# Shaping a minibinder against a DinB superfamily protein

The binder covered a largely helical surface of a DinB superfamily protein from Flavobacteriaceae, where aromatic and aliphatic side chains lay beside charged residues and a group of histidines. All structures and outcomes here were computed by a prediction model, not measured, and real binding may differ.

Target sequence: MKNYKFKFSFIILLLVSSISTQAQNYIKAPKGFTPQVGNLVSMLEDLKERITQSVEDMDTNAVDYLLDDKANSVGAMIMHLVATEKYYQELTFENRTFTEEEAAVWMMPLRLGEDAQNQIQGKPIKYYLKEWDSMRKQTLKLLKEKDDTWLNSKLGKADMNNHWAWYHVMEHQANHMGQIRLILKRAPQE

Starting minibinder, 85 residues: MSAEAIAAKLYNLLSVIKSSLTYMREHSVGSGEAIKQIDSMLKMADEVEKAVDDAGNDREKLEKIRKGPQQELLDKFLFFLAKYQ

The predicted pose of the binder on its target:
């Protein structure tokens, strides 16, 4: 069987499995979460799954691809999602911004730009997905400790509630999914 | 940490913040609130830079700037990035 035909068949099978899993397209609170927190968790996990499936087969050259000299790579975009999720963990669960030590790690991917272009490269796609899995595991652990009353509570020093903060994490990932898909359409095929 | 090292860290961070904000302001479309926040932070950055200039090699003054107005600027900048970037 030619590599082109086998590769196409494998991708179709994976997409059909994902479509079959999402054939019900249900937002449903997982066991152990209160209704509103759980619905938010369900939405966050749905988006992460869809982004993951879009990128998981990329090789390192595609992951590092830049549309132009001002663009962000897929790798940088994933680390940006991770950094933003970390920021809102500290903001909502600890009622603070980054410590100096956290900023030394997370400010560069949060800001993006030339430093991210230069420093976020040379890693396989699984490296970035593993970083996101680790961050999301912590998010889910922390959200499981909370309820809908906390979710609707005003966030201390910020002009928002915890619900808006985690809604923003979700919509931010959806917005950047569009940017990642544009990069995928332009990146050279392996 | 020496006074020279503290001052270098302050100037480097100010440069990153100001260049990022200037870029975002130049390419921002339609958001009056975001532009107001950018302009407020650019003013804060100018004030912090002046304070660092005036402190010279005074380690105690530089440390107070780093822990006070520089930290306040950094907190606002990180919040802005997380909300708008």
């Amino acid at each position: 069987m030619k590599n082109y035909k086998f590769k196409f068949s494998f991708i179709i099978l994976l997409l059909v499995s994902s479509i079959s899993t999402q054939a019900q397209n249900y937002i449903k609170a997982p066991k152990g979460f209160t209704p509103q927190v759980g619905n938010l968790v369900s939405m966050l996990e749905d988006l992460k799954e869809r982004i993951t499936q879009s990128v998981e087969d990329m090789d390192t050259n595609a992951v590092d691809y830049l549309l132009d000299d001002k663009a962000n790579s897929v790798g940088a975009m994933i680390m940006h999602l991770v950094a933003t999720e970390k920021y809102y963990q500290e903001l909502t669960f600890e009622n603070r911004t980054f410590t100096e030590e956290e900023a030394a790690v997370w400010m560069m991917p949060l800001r993006l730009g030339e430093d991210a272009q230069n420093q976020i490269q040379g890693k396989p796609i699984k490296y970035y997905l593993k970083e996101w899995d680790s961050m999301r595991k912590q998010t889910l652990k922390l959200l499981k400790e909370k309820d809908d009353t906390w979710l609707n509570s005003k966030l201390g020093k910020a002009d928002m509630n915890n619900h808006w903060a985690w809604y923003h994490v979700m919509e931010h990932q959806a917005n950047h999914m569009g940017q990642i898909r544009l990069i995928l359409k332009r990146a050279p095929q392996e | 940490m020496s006074a020279e090292a503290i001052a270098a860290k302050l100037y480097n961070l100010l440069s990153v913040i100001k260049s990022s904000l200037t870029y975002m302001r130049e390419h921002s479309v339609g958001s009056g609130e975001a532009i107001k926040q950018i302009d407020s932070m650019l003013k804060m950055a100018d004030e912090v830079e002046k304070a660092v200039d005036d402190a010279g090699n005074d380690r105690e003054k530089l440390e107070k700037i780093r822990k006070g107005p520089q930290q306040e600027l950094l907190d606002k900048f990180l919040f802005f990035l997380a909300k708008y970037q």

At the start, the binder's helix 3 supplied most of the contacts, with F77, L78, F79, L81 and A82 lying across a patch that included target Y87, F98, M107 and L110. From helix 1, binder L13 and V16 reached target M107 and R111. Each trial mutated the running best and was compared with it.

## 1. K83Y

K83Y, near the end of helix 3, was predicted to be beneficial. The lysine had rested on target W164, with its backbone hydrogen-bonded to target H168. Tyrosine kept both contacts and also reached target M160, while binder Q85 gained a backbone hydrogen bond to target H172. An aromatic ring probably suited the tryptophan and methionine better than a flexible, charged chain. K83Y entered the running best.

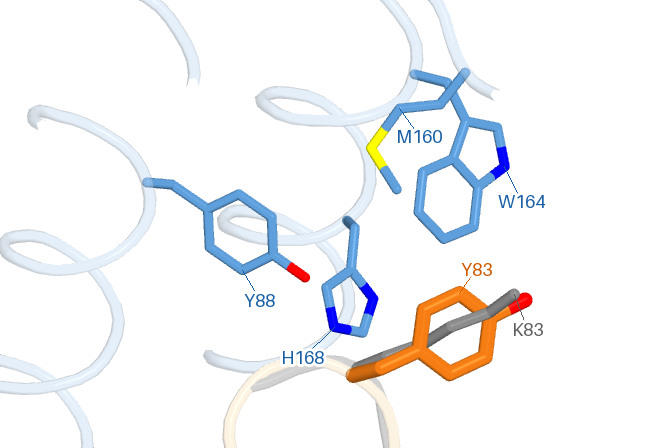
K83Y with target Y88, M160, W164 and H168, showing the old side chain in gray, the new one in orange and target residues in blue. Each close-up shows one of several predicted models, with close polar atoms joined by dashes; the text goes by what most predictions agree on, which may be fewer bonds.

## 2. Y83W

With Y83W, at the same helix 3 position, the modelled interface deteriorated sharply. Tryptophan still met target W164 but lost both the M160 contact and the backbone hydrogen bond to H168. The larger double ring may have been unable to fit without shifting the end of the helix. Y83 stayed.

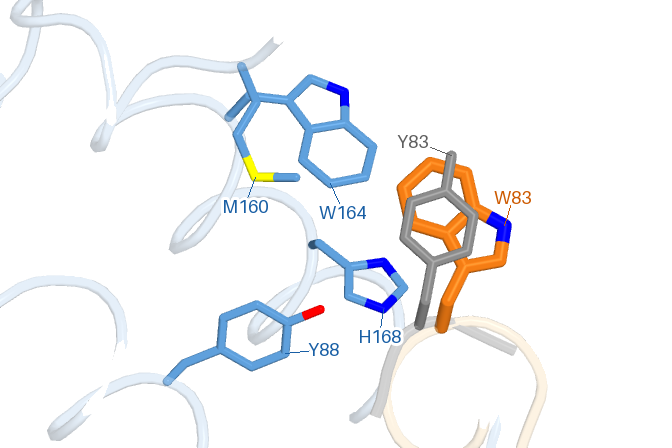
Y83W with target Y88, M160, W164 and H168.

## 3. V16D/Y23W/F77K/F79V

V16D/Y23W/F77K/F79V, spanning helices 1 and 3, was predicted to be strongly deleterious. The model could no longer place the binder reliably. Previously, V16 had leaned on target R111, F77 on M107 and R111, and F79 on M160, while Y23 only grazed K70. Replacing two hydrophobic residues with charges and shrinking a third plausibly undid the packing, but no single mutation could be blamed. The set was discarded.

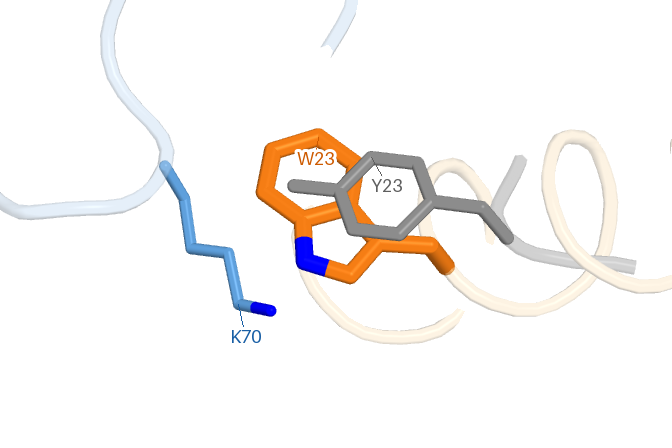
Y23W with target K70.

## 4. S20Q

S20Q, in helix 1, was inferior by the score. Glutamine lay against target R111 as serine had, but binder F77 lost its own contact with that arginine. The longer side chain may have crowded R111 away from the phenyl ring, so serine was retained.

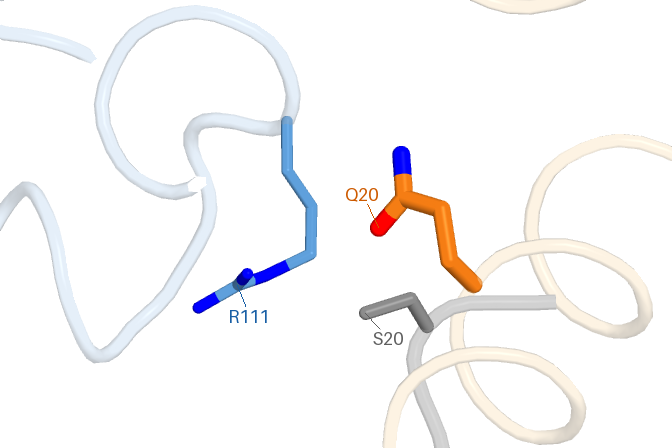
S20Q with target R111.

## 5. F77I

F77I, in helix 3, was predicted to destabilize the complex severely. Phenylalanine had spanned target M107 and R111, whereas isoleucine reached only M107. Binder L13 and V16 also lost their contacts, and the backbone of A82 lost its hydrogen bond to target Y88. A new hydrogen bond from binder S20 to R111 did not compensate. A flat ring can lie along an arginine in a way a branched chain cannot, which may explain the preference. F77 remained.

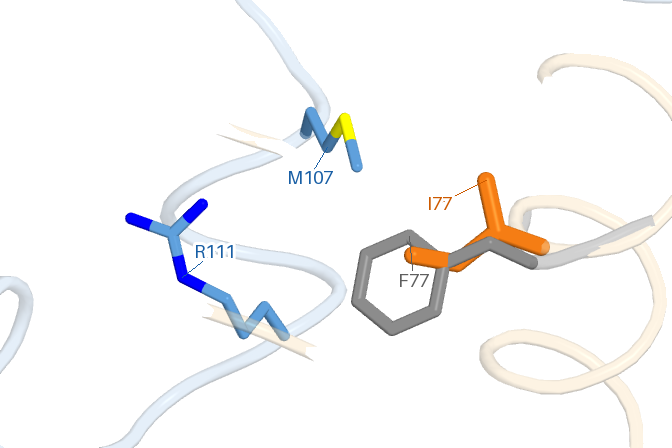
F77I with target M107 and R111.

## 6. S19K

The modelled interface improved with S19K, in helix 1. Serine had made no lasting contact with the target, but lysine formed a salt bridge with target E114. Its length and positive charge apparently put an unused position within reach of an acidic partner. K19 joined Y83 in the running best.

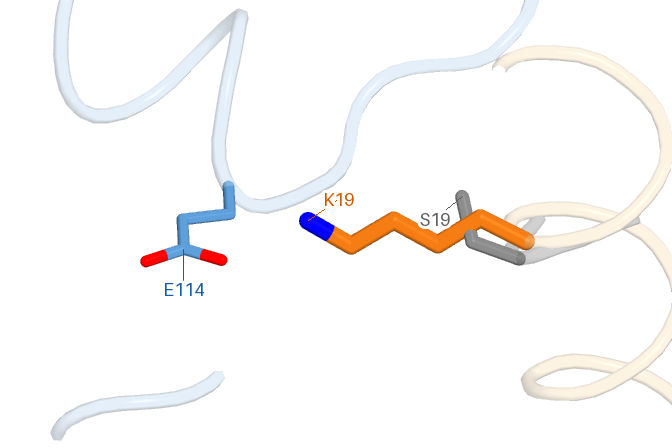
S19K with target E114.

## 7. Y23Q/R66P/L78V/Q85N

Y23Q/R66P/L78V/Q85N, spread over helices 1 and 3 and the C-terminal loop, was predicted to be deleterious. Q23 gave up a faint contact with target K70, and P66 removed the salt bridge to target E100. V78 kept leucine's partners, Y87, F98 and M107. N85 kept backbone hydrogen bonds to target H80 and H176 but not H172, while adding packing on H80 and hydrogen bonds to the backbone of L110 and R111.

Elsewhere, binder L13 left M107, and D75 lost its hydrogen bond to T97. Proline may also have strained helix 3, although the effects could not be separated. None of these mutations was kept.

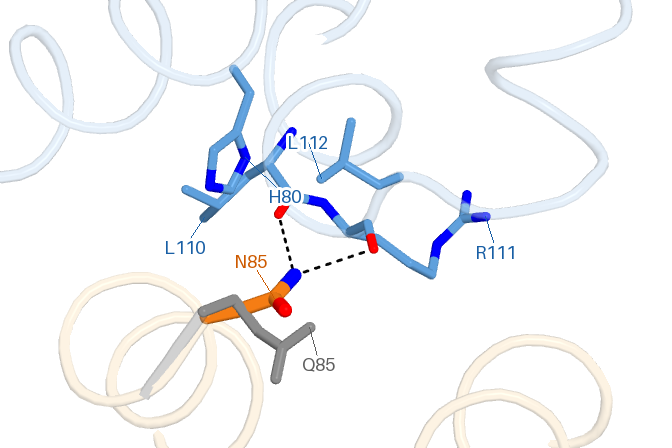
Q85N with target H80, L110, R111 and L112.

## 8. Y23W

On its own, Y23W in helix 1 was predicted to be neutral. Tryptophan merely brushed target K70, as tyrosine had, so the larger ring found no additional partner here. This suggested that it had not by itself caused the loss in trial 3. The running best was unchanged.

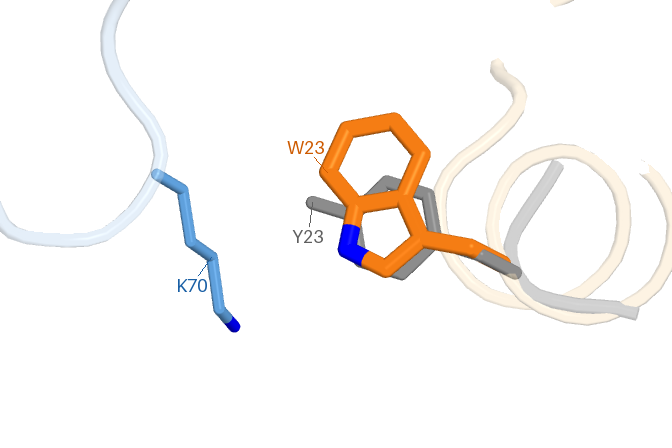
Y23W with target K70.

## 9. H27Y

H27Y, one turn further along helix 1, scored about level with the running best. Tyrosine settled against target K70, which histidine had scarcely reached. A ring can cover the hydrocarbon part of a lysine, but this contact alone brought no clear predicted gain, and the mutation was not adopted.

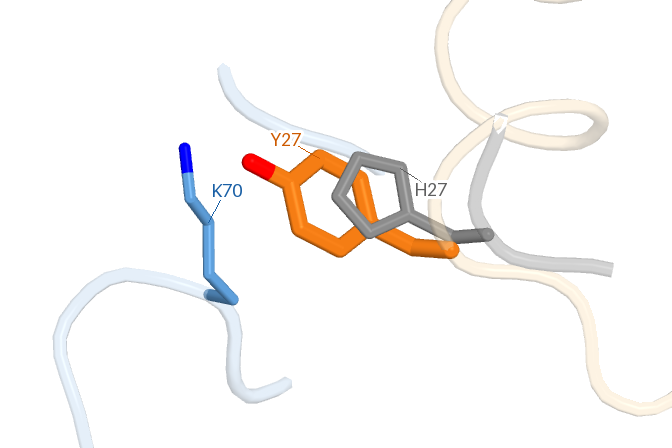
H27Y with target K70.

## 10. L78P

L78P, within helix 3, was far inferior by the score. Leucine had nestled among target Y87, F98 and M107, whereas the proline variant had no dependable binding position. Proline lacks the backbone NH that a helix needs, so it probably distorted the main contact helix as well as removing hydrophobic bulk. L78 was preserved.

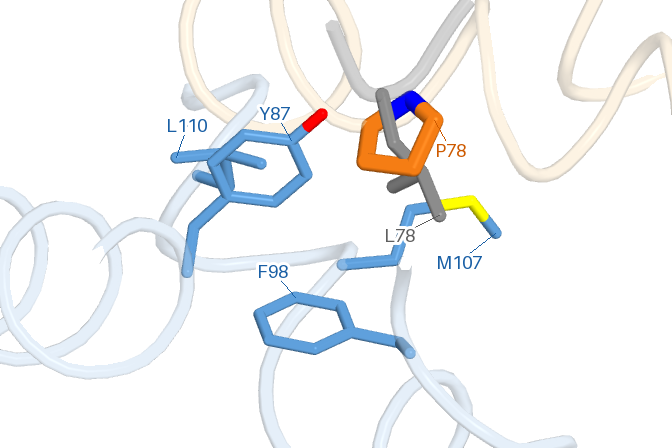
L78P, with the variant laid onto the earlier design's pose, beside target Y87, F98, M107 and L110.

## 11. F77V

F77V, in helix 3, was predicted to destabilize the complex. Valine lost target R111 and hardly reached M107, which binder L74 now contacted. The A82 backbone hydrogen bond to target Y88 also disappeared. Like isoleucine, valine seemed unable to replace the ring's reach, although the contacts did not explain why the smaller residue cost less. Phenylalanine again stayed.

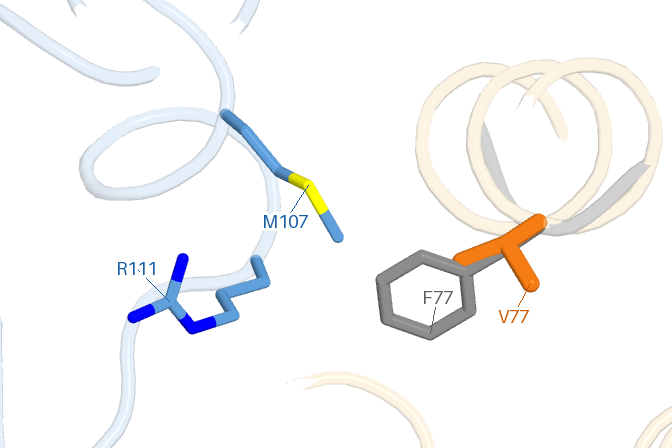
F77V with target M107 and R111.

## 12. L13F/F77R/L78K/F79H

The modelled interface deteriorated drastically with L13F/F77R/L78K/F79H, which altered one residue in helix 1 and three in helix 3. No trustworthy arrangement of the complex emerged. L13, F77 and L78 had all converged on target M107, and F79 had met Y87 and M160. Two positive charges probably suited this hydrophobic patch poorly, especially beside target R111, but individual contributions were unresolved. All four mutations were dropped.

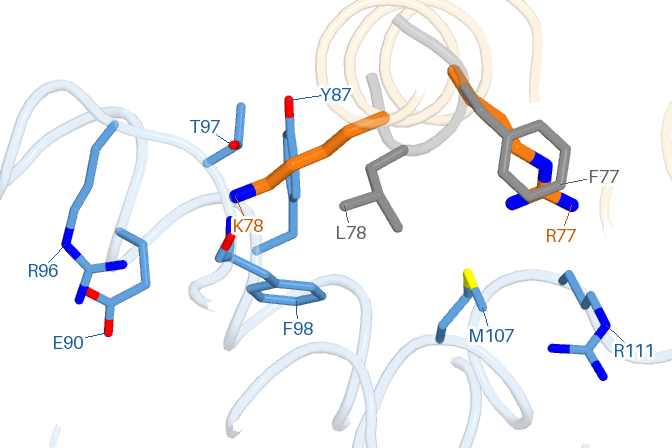
L78K and F77R, with the variant laid onto the earlier design's pose, beside target Y87, E90, R96, T97, F98, M107 and R111.

## 13. Y23W/H27Y/Q71R/L81A

Y23W/H27Y/Q71R/L81A, with two mutations each in helices 1 and 3, was superior by the score. Where Y23 and H27 had only skimmed target K70, both new rings now rested on it, and W23 extended across G113, E114 and Q117. Q71 had been at the fringe of target T97 and F98, whereas R71 hydrogen-bonded to T97 and the backbone of F98. A81 kept leucine's contact with L110 but released R111, which binder M24 now reached. The A82 hydrogen bond to Y88 was lost.

Y23W and H27Y had each been neutral alone, so the gain presumably required their pairing, the helix 3 mutations, or both. The smaller A81 may have let helix 1 settle closer, but no variant tested this separately. All four entered the running best.

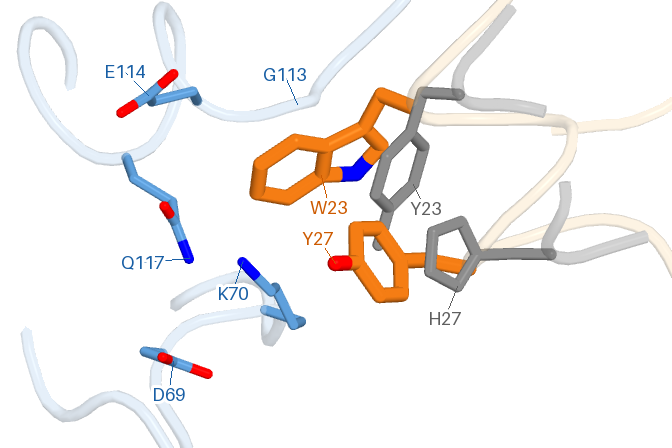
Y23W and H27Y with target D69, K70, G113, E114 and Q117.

## 14. K9Y

K9Y, early in helix 1, was predicted to be deleterious. Lysine had no persistent target partner, while tyrosine hydrogen-bonded to target E100, and binder S20 gained a hydrogen bond to R111. These added contacts did not account for the poorer outcome. K9 was kept.

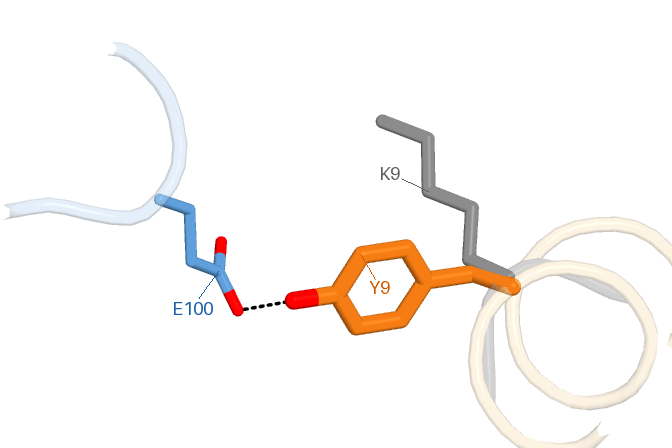
K9Y with target E100.

## 15. Q85H

Q85H, at the binder's C-terminus, was predicted to destabilize the complex greatly. Histidine kept the hydrogen bonds to target H176 and the R111 backbone, and added packing against R111 and L112, while binder L74 reached M107. However, the backbone hydrogen bond to target H80 vanished. The rigid ring may have pulled the terminus out of position. Q85 was retained.

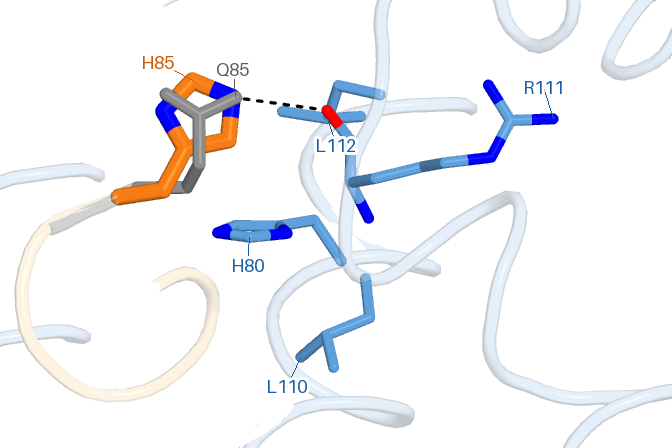
Q85H with target H80, L110, R111 and L112.

## What this target wants from a binder

The overall best came from trial 13 and carried S19K/Y23W/H27Y/Q71R/L81A/K83Y. It was far superior to the start by the score, and its interface was predicted with confidence.

Final sequence: MSAEAIAAKLYNLLSVIKKSLTWMREYSVGSGEAIKQIDSMLKMADEVEKAVDDAGNDREKLEKIRKGPQRELLDKFLFFAAYYQ

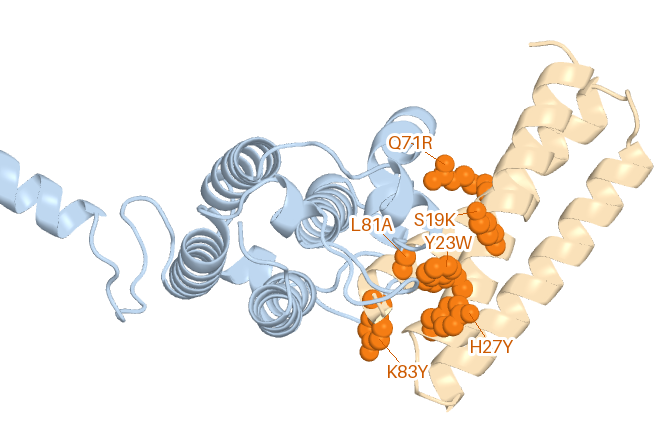
The whole final complex, with the target in pale blue, the binder in pale orange and side chains that differ from the start as orange spheres.

The predictions favored a hydrophobic centre on an unbroken helix 3: phenylalanine at binder 77 across target M107 and R111, leucine at 78 among Y87, F98, M107 and L110, and F79 against M160, supported by L13 and V16 from helix 1. At 83, tyrosine beside target W164 was preferred to lysine or tryptophan. Glutamine at 85 held the terminus at target H80, H176 and the R111 backbone.

Around this centre, they favored lysine at binder 19 opposite target E114, and the best design retained the R66 salt bridge to E100 and the D75 hydrogen bond to T97. Aromatic rings at 23 and 27 over target K70, arginine at 71 near T97 and alanine at 81 were supported only as a group.

The predictions argued against proline at 78, branched aliphatic residues at 77 and combinations that put charges into the hydrophobic centre. They also disfavored Y9, Q20, W83 and H85 in the binder, so extra bulk or an extra contact was not in itself a reason to expect tighter binding.